User: The target is the CRISPR-associated endoribonuclease Cas6 from Sarcina.

Target sequence: MKKKYYIETKVICFLKQDIARKDANYIIGNSINQSMFLDENLKELHKKSGFKFYSFDSFYPLSDKNGIYNKGSIYMFRLRSLNDNFANSIANILKKFQNEYFNVIAVEKNIRAKRTIESLISLTPIIITEKGSRGIKNDITTSCTPDAILTNLIKKYNSFNDTNISLEDVGEMFLLSQVTSKPLGMNYKGIKLIGLKYNFHIASNSLAQDLAFFAEAIGLGEKTSAIGSGFCHAVYL

Starting nanobody binder, numbered sequentially: QVQLVESGGGLVQPGRSLRLSCAASGYRLELQPVAWYRQAPGKQRELVASIEVTGETNYADSVKGRFTISRDNGKNTVYLQMNSLKPEDTAVYYCNVPDFDYWGQGTQVTVSS

This is the structural model for those sequences.
Amino acid sequence: MKKKYYIETKVICFLKQDIARKDANYIIGNSINQSMFLDENLKELHKKSGFKFYSFDSFYPLSDKNGIYNKGSIYMFRLRSLNDNFANSIANILKKFQNEYFNVIAVEKNIRAKRTIESLISLTPIIITEKGSRGIKNDITTSCTPDAILTNLIKKYNSFNDTNISLEDVGEMFLLSQVTSKPLGMNYKGIKLIGLKYNFHIASNSLAQDLAFFAEAIGLGEKTSAIGSGFCHAVYL
Amino acid sequence: QVQLVESGGGLVQPGRSLRLSCAASGYRLELQPVAWYRQAPGKQRELVASIEVTGETNYADSVKGRFTISRDNGKNTVYLQMNSLKPEDTAVYYCNVPDFDYWGQGTQVTVSS
Repeated sequence: MKKKYYIETKVICFLKQDIARKDANYIIGNSINQSMFLDENLKELHKKSGFKFYSFDSFYPLSDKNGIYNKGSIYMFRLRSLNDNFANSIANILKKFQNEYFNVIAVEKNIRAKRTIESLISLTPIIITEKGSRGIKNDITTSCTPDAILTNLIKKYNSFNDTNISLEDVGEMFLLSQVTSKPLGMNYKGIKLIGLKYNFHIASNSLAQDLAFFAEAIGLGEKTSAIGSGFCHAVYL
Repeated sequence: QVQLVESGGGLVQPGRSLRLSCAASGYRLELQPVAWYRQAPGKQRELVASIEVTGETNYADSVKGRFTISRDNGKNTVYLQMNSLKPEDTAVYYCNVPDFDYWGQGTQVTVSS
């Protein structure tokens, strides 16, 4: 993989209304999309079909005991991208962005160099959906398996790098796969998608490490750019 | 079967220190955010401190600079170091793993002359 770093933008938000934890990622994703429409180049990128190769997490610090991020409080989310032009442009636009939910009061960009990854811990639920002739199926907890997650990751990796790596070429990437949450719901376009959090220990071979770095940058599973699912923390050697 | 056990509470004089422990069994605490809450008599439970999977910490304004949350992965334990204790810190302290909605039984801290 040629790319050896990603850009992480921390976005500091002052909340203008209460936001439920289950809605937060959808609201953040829509807010990013709204900000993209303020710039002609980002507006065109948003309209293109296919993978977007960016990810984001939920608000920090934790919601209150009722699962609410509180009006009048300050929260932060992280946005990661492998595309430097996108990362620089979105950071500049977000500096002045506000909507009905929050006012962005600061942004901070950081370059994150590729390092040897011991494990990936998902911080937001990983979403794997099945598509039929009538759309997305609701029972995604049986479909959110390590093999399905890896298959999705390889597809995105091949698209980004213009490669044709197969599951057989990768071999055993996940030395340990541990579910770390109950099934968790994320609101998306009026429906509830169910996902799981995982802890994955990563094999040391070059291809597994390239895939793990890619996942650190763009997330695991589906909807990483839409609702911030599958956002990962990497534990380095 | 996840169990959280708080310990380290007691009766202390103002200005003294206590260290609370939240020991877990059946789950690794480093894999989820962990929070300390407290509940004083007649009041609602309030967030005191939290530690993220990343190690990032957050504190309520009322305890910032006096309390420190930390994690010892070898002991599967999260700590709350409470310095310069005040009578208003008197409460039952609970640890919690939000994604599982797991709570310990609580440990009483009483700060009085």

Reply: All structures and binding effects discussed here are computed, not measured.

User: The binder's Q32, in CDR1, hydrogen-bonds to the backbone of target T180. After Q32→N, does the binder bind more or less avidly?

Reply: Apparently neither; predicted binding is about the same. The shorter amide still reaches that backbone, which may explain the tie, although binder Y27 loses its own bond there. The starting design remains the current lead.

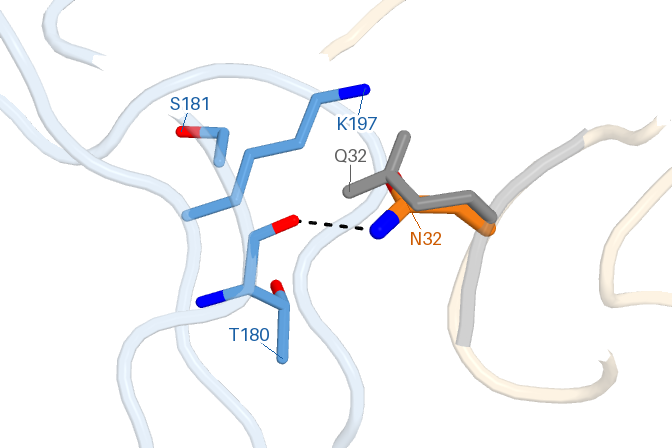
Q32→N beside target T180, S181 and K197, with the old side chain gray, the new one orange and target residues blue. Each close-up shows one of several predicted models, with close polar atoms joined by dashes; the text goes by what most predictions agree on, which may be fewer bonds.

User: R28, also in the binder's CDR1, has no consistent target contact. Hypothetically, would R28→N make binding worse or better?

Reply: Worse, by prediction, so the mutation is dropped. N28 makes no lasting contact either, and binder S50 loses touch with target L62. The contacts at position 28 don't explain the decline.

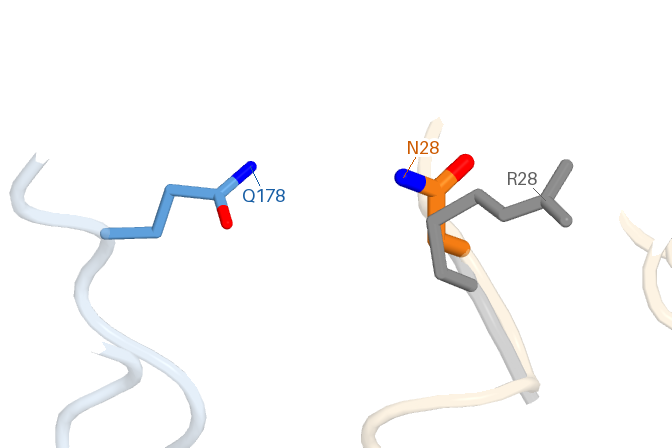
R28→N with target Q178.

User: The binder's E52, in CDR2, rests against target Y60. How does E52→F affect recognition?

Reply: Predicted recognition suffers, and E52 stays. The phenylalanine touches target Y60, L62 and L123, seemingly good company for an aromatic ring. Its bulk may fit poorly, or the glutamate's charge may matter, but the added contacts bring no net benefit.

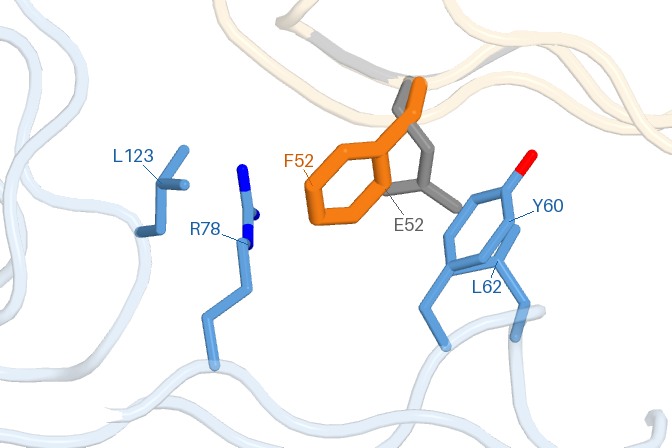
E52→F among target Y60, L62, R78 and L123.

User: Binder Q32 bonds to target T180, while T54 and E56 in CDR2 touch target H233 and Y60, respectively. Predict the consequence of Q32→F/T54→S/E56→D for target engagement.

Reply: Probably much weaker engagement, with no reliable placement of the binder. Phenylalanine cannot supply the side-chain hydrogen bond to T180, and the other mutations trim side chains that touch the target. None can be singled out, and the current lead stands.

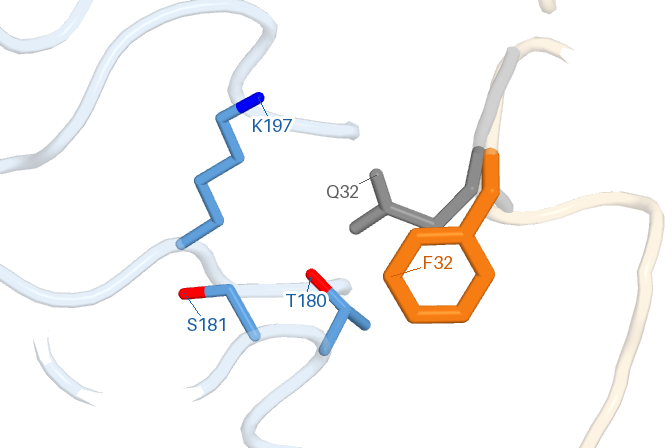
Q32→F near target T180, S181 and K197, with the variant laid onto the earlier design's pose.

User: The binder's A35, in CDR1, only grazes target L62. In the model, does A35→Q tighten or loosen the complex?

Reply: It tightens the modelled complex, and this variant becomes the current lead. Q35 hydrogen-bonds to the backbone of target S63. In the binder's framework, Y37 gains a bond to the backbone of target K65 and W103 meets that lysine, though S50 leaves target L62. The longer polar side chain may help seat the binder along this target loop.

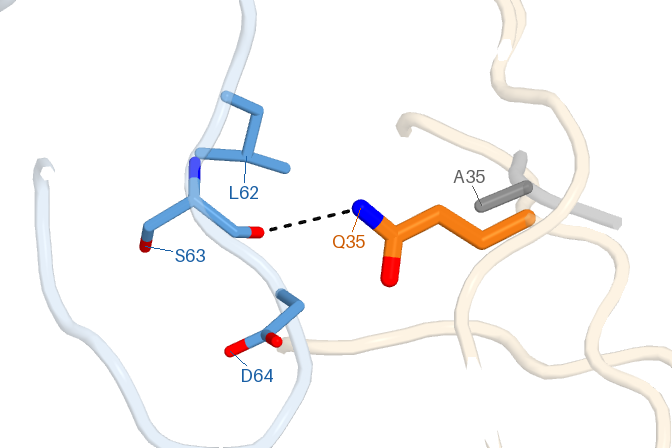
A35→Q beside target L62, S63 and D64.

User: Nearby, the binder's P33 lies against target L62. Tighter or looser binding after P33→I?

Reply: Tighter, the prediction says, so I33 joins Q35 in the current lead. Isoleucine contacts the same leucine, and its branched hydrocarbon may fit there better than the proline ring. Binder Q35 loses its bond to target S63, so that bond appears dispensable.

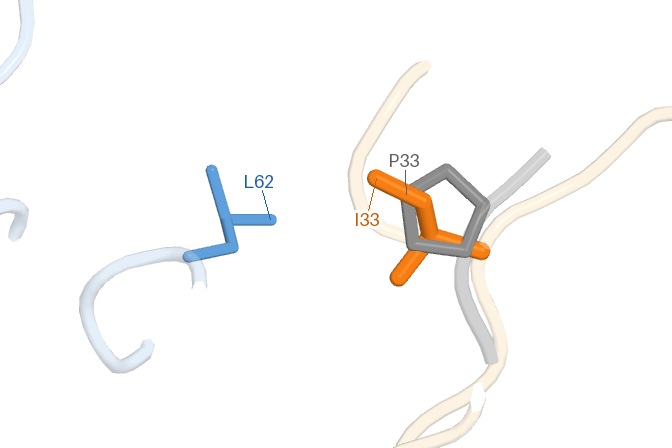
P33→I against target L62.

User: The binder's D99, in CDR3, forms a salt bridge with target K197, touches S181 and bonds backbone to backbone with K182. After D99→Q, is binding more or less avid?

Reply: Far less avid, the model suggests, and D99 is retained. No trustworthy bound arrangement emerges. Glutamine is neutral, so losing the charge pairing with K197 is a likely cause.

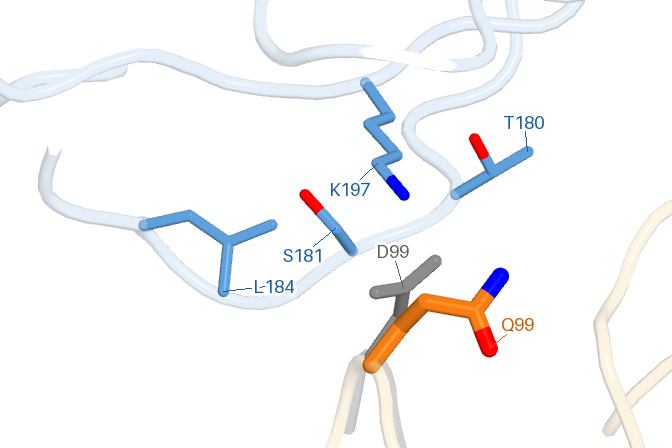
D99→Q near target T180, S181, L184 and K197, overlaid on the earlier design's pose.

User: Binder R28 has no stable contact, L31 in CDR1 touches target I121, T180 and N199, and F100 in CDR3 covers target T180, S181 and K182. Would R28→N/L31→F/F100→Y make binding worse or better?

Reply: Worse in the prediction, leaving the current lead in place. F31 and Y100 keep their predecessors' partners, and Y100 adds a hydrogen bond to the backbone of target S181. R28→N is unfavorable alone and could account for the loss, so the aromatic mutations cannot be judged separately.

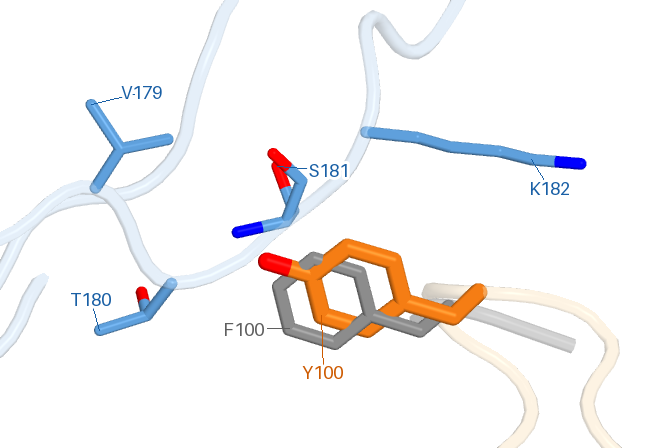
F100→Y beside target V179, T180, S181 and K182.

User: Binder Q35 now just brushes target L62 and S63, T57 in CDR2 hydrogen-bonds through its backbone to target Y60, and F100 lies along target T180 to K182. What does Q35→F/T57→I/F100→L do to recognition?

Reply: Predicted recognition suffers badly, and the variant is set aside. With no dependable complex, there are no new contacts to read. A bulky ring at 35 or the missing ring at 100 could be responsible, but the mutations are not separated.

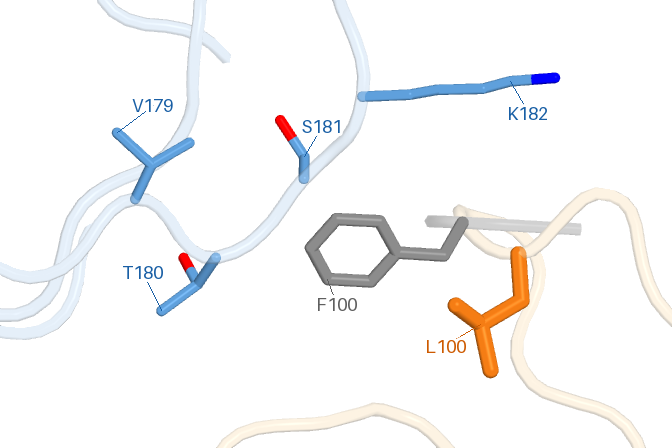
F100→L near target V179, T180, S181 and K182, superposed on the earlier design's pose.

User: The binder's V53, in CDR2, nestles against target I121 and L123. What do you predict for engagement after V53→A?

Reply: Probably far weaker engagement, so V53 stays. The model no longer settles on a binding position. Alanine is presumably too small to cover these hydrophobic residues, suggesting that the valine anchors the interface.

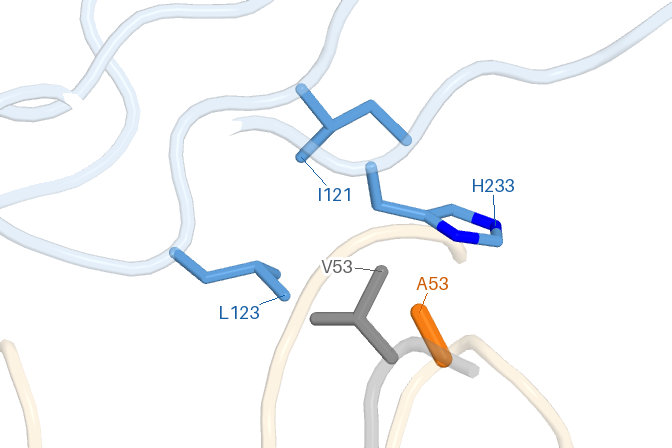
V53→A by target I121, L123 and H233, placed in the earlier design's pose.

User: Binder F100 sits against target T180, S181 and K182. Does F100→K tighten or loosen the modelled complex?

Reply: It loosens it greatly in the model, leaving no credible docking, and F100 is kept. Lysine gives up the broad aromatic surface and would bring positive charge near the target's K182, either of which could hurt.

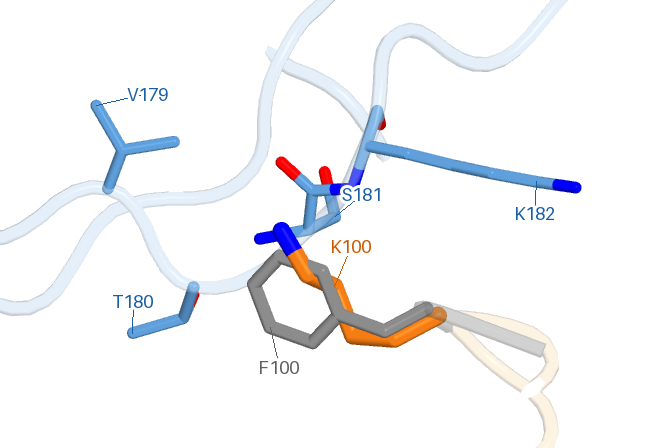
F100→K near target V179, T180, S181 and K182, mapped onto the earlier design's pose.

User: Binder Q32 bonds to the backbone of target T180, E56 touches target Y60, and T57's backbone bonds to that tyrosine. Tighter or looser after Q32→N/E56→D/T57→V?

Reply: Tighter, as computed, and the current lead takes all three mutations. Each new residue preserves the old interaction; valine can do so because the bond at 57 uses the backbone. Binder V53 also reaches target H233, while F100 loses target K182. Subtle repositioning may help, but no one mutation earns the credit.

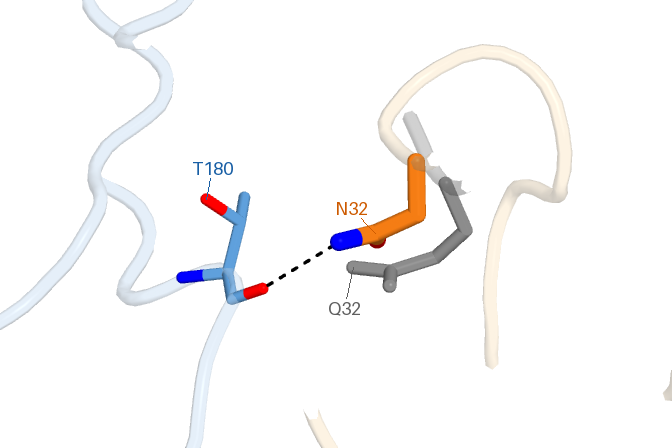
Q32→N beside target T180.

User: Binder D99 still pairs with target K197, touches S181 and shares a backbone bond with K182. After D99→T, does the binder bind more or less avidly?

Reply: Much less avidly, by prediction, so the current lead keeps D99. The binder again has no convincing placement. A small neutral residue fares as poorly as the longer glutamine, which points to the negative charge as the important feature.

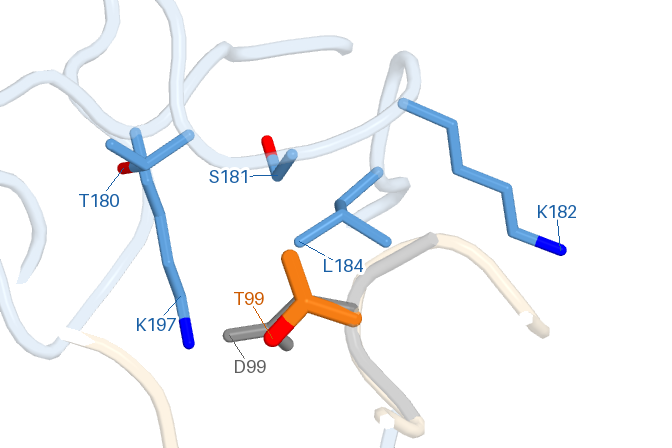
D99→T near target T180, S181, K182, L184 and K197, shown in the earlier design's pose.

User: Binder N32 bonds to target T180, I33 contacts target L62, and Q35 skims target L62 and S63. Would restoring the starting residues with N32→Q/I33→P/Q35→A make binding worse or better?

Reply: Far worse, according to the model, so the current lead holds. Q32 and P33 keep the same partners, but A35 has no persistent contact. Binder E52 gains target L62, while L47, V53 and D99 lose target D64, H233 and S181, respectively. The decline fits the earlier separate gains from Q35 and I33, though these reversals are not isolated.

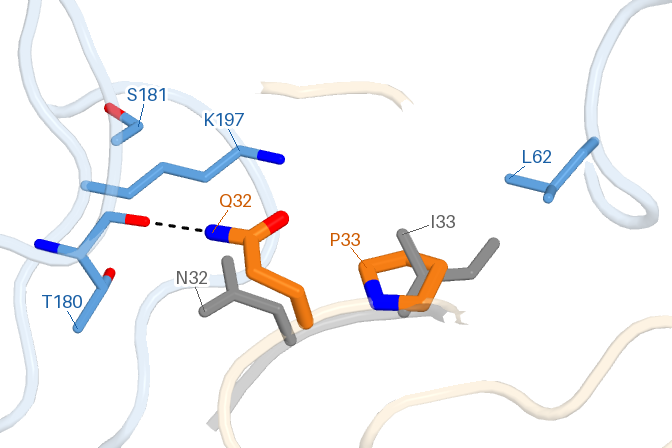
N32→Q/I33→P with target L62, T180, S181 and K197.

User: Which design is best overall, and what does this target want from a binder?

Reply: The best carries Q32→N/P33→I/A35→Q/E56→D/T57→V. It is predicted to bind far better than the starting design, with a confidently modelled interface.

Final sequence: QVQLVESGGGLVQPGRSLRLSCAASGYRLELNIVQWYRQAPGKQRELVASIEVTGDVNYADSVKGRFTISRDNGKNTVYLQMNSLKPEDTAVYYCNVPDFDYWGQGTQVTVSS

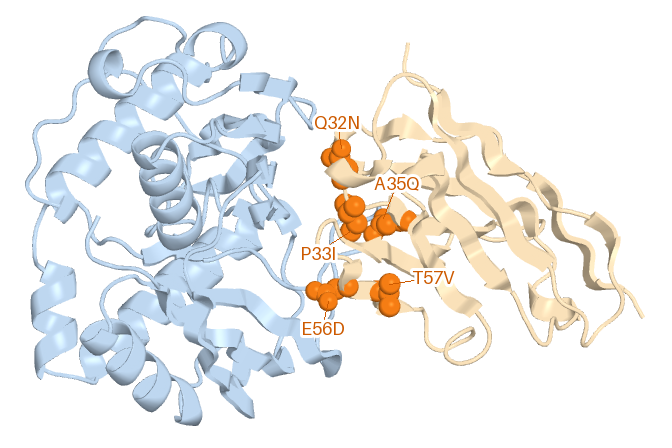
The final complex, with the target pale blue, the binder pale orange and side chains that differ from the start as orange spheres.

The predictions favor aspartate at binder position 99 to pair with target K197, valine at 53 to cover target I121 and L123, and phenylalanine at 100 against target T180 and S181. An amide at 32 suits the backbone of target T180.

Along the target loop from Y60 to K65, they favor a branched hydrophobic residue at binder position 33 against L62, and glutamine over alanine at 35. Binder E52, D56 and the backbone of V57 meet target Y60, while framework Y37, R45 and W103 hold target K65.

The predictions argue against neutralizing position 99, shrinking 53, or placing lysine at 100, phenylalanine at 52 or asparagine at 28. Extra contacts alone are a poor guide to predicted binding here.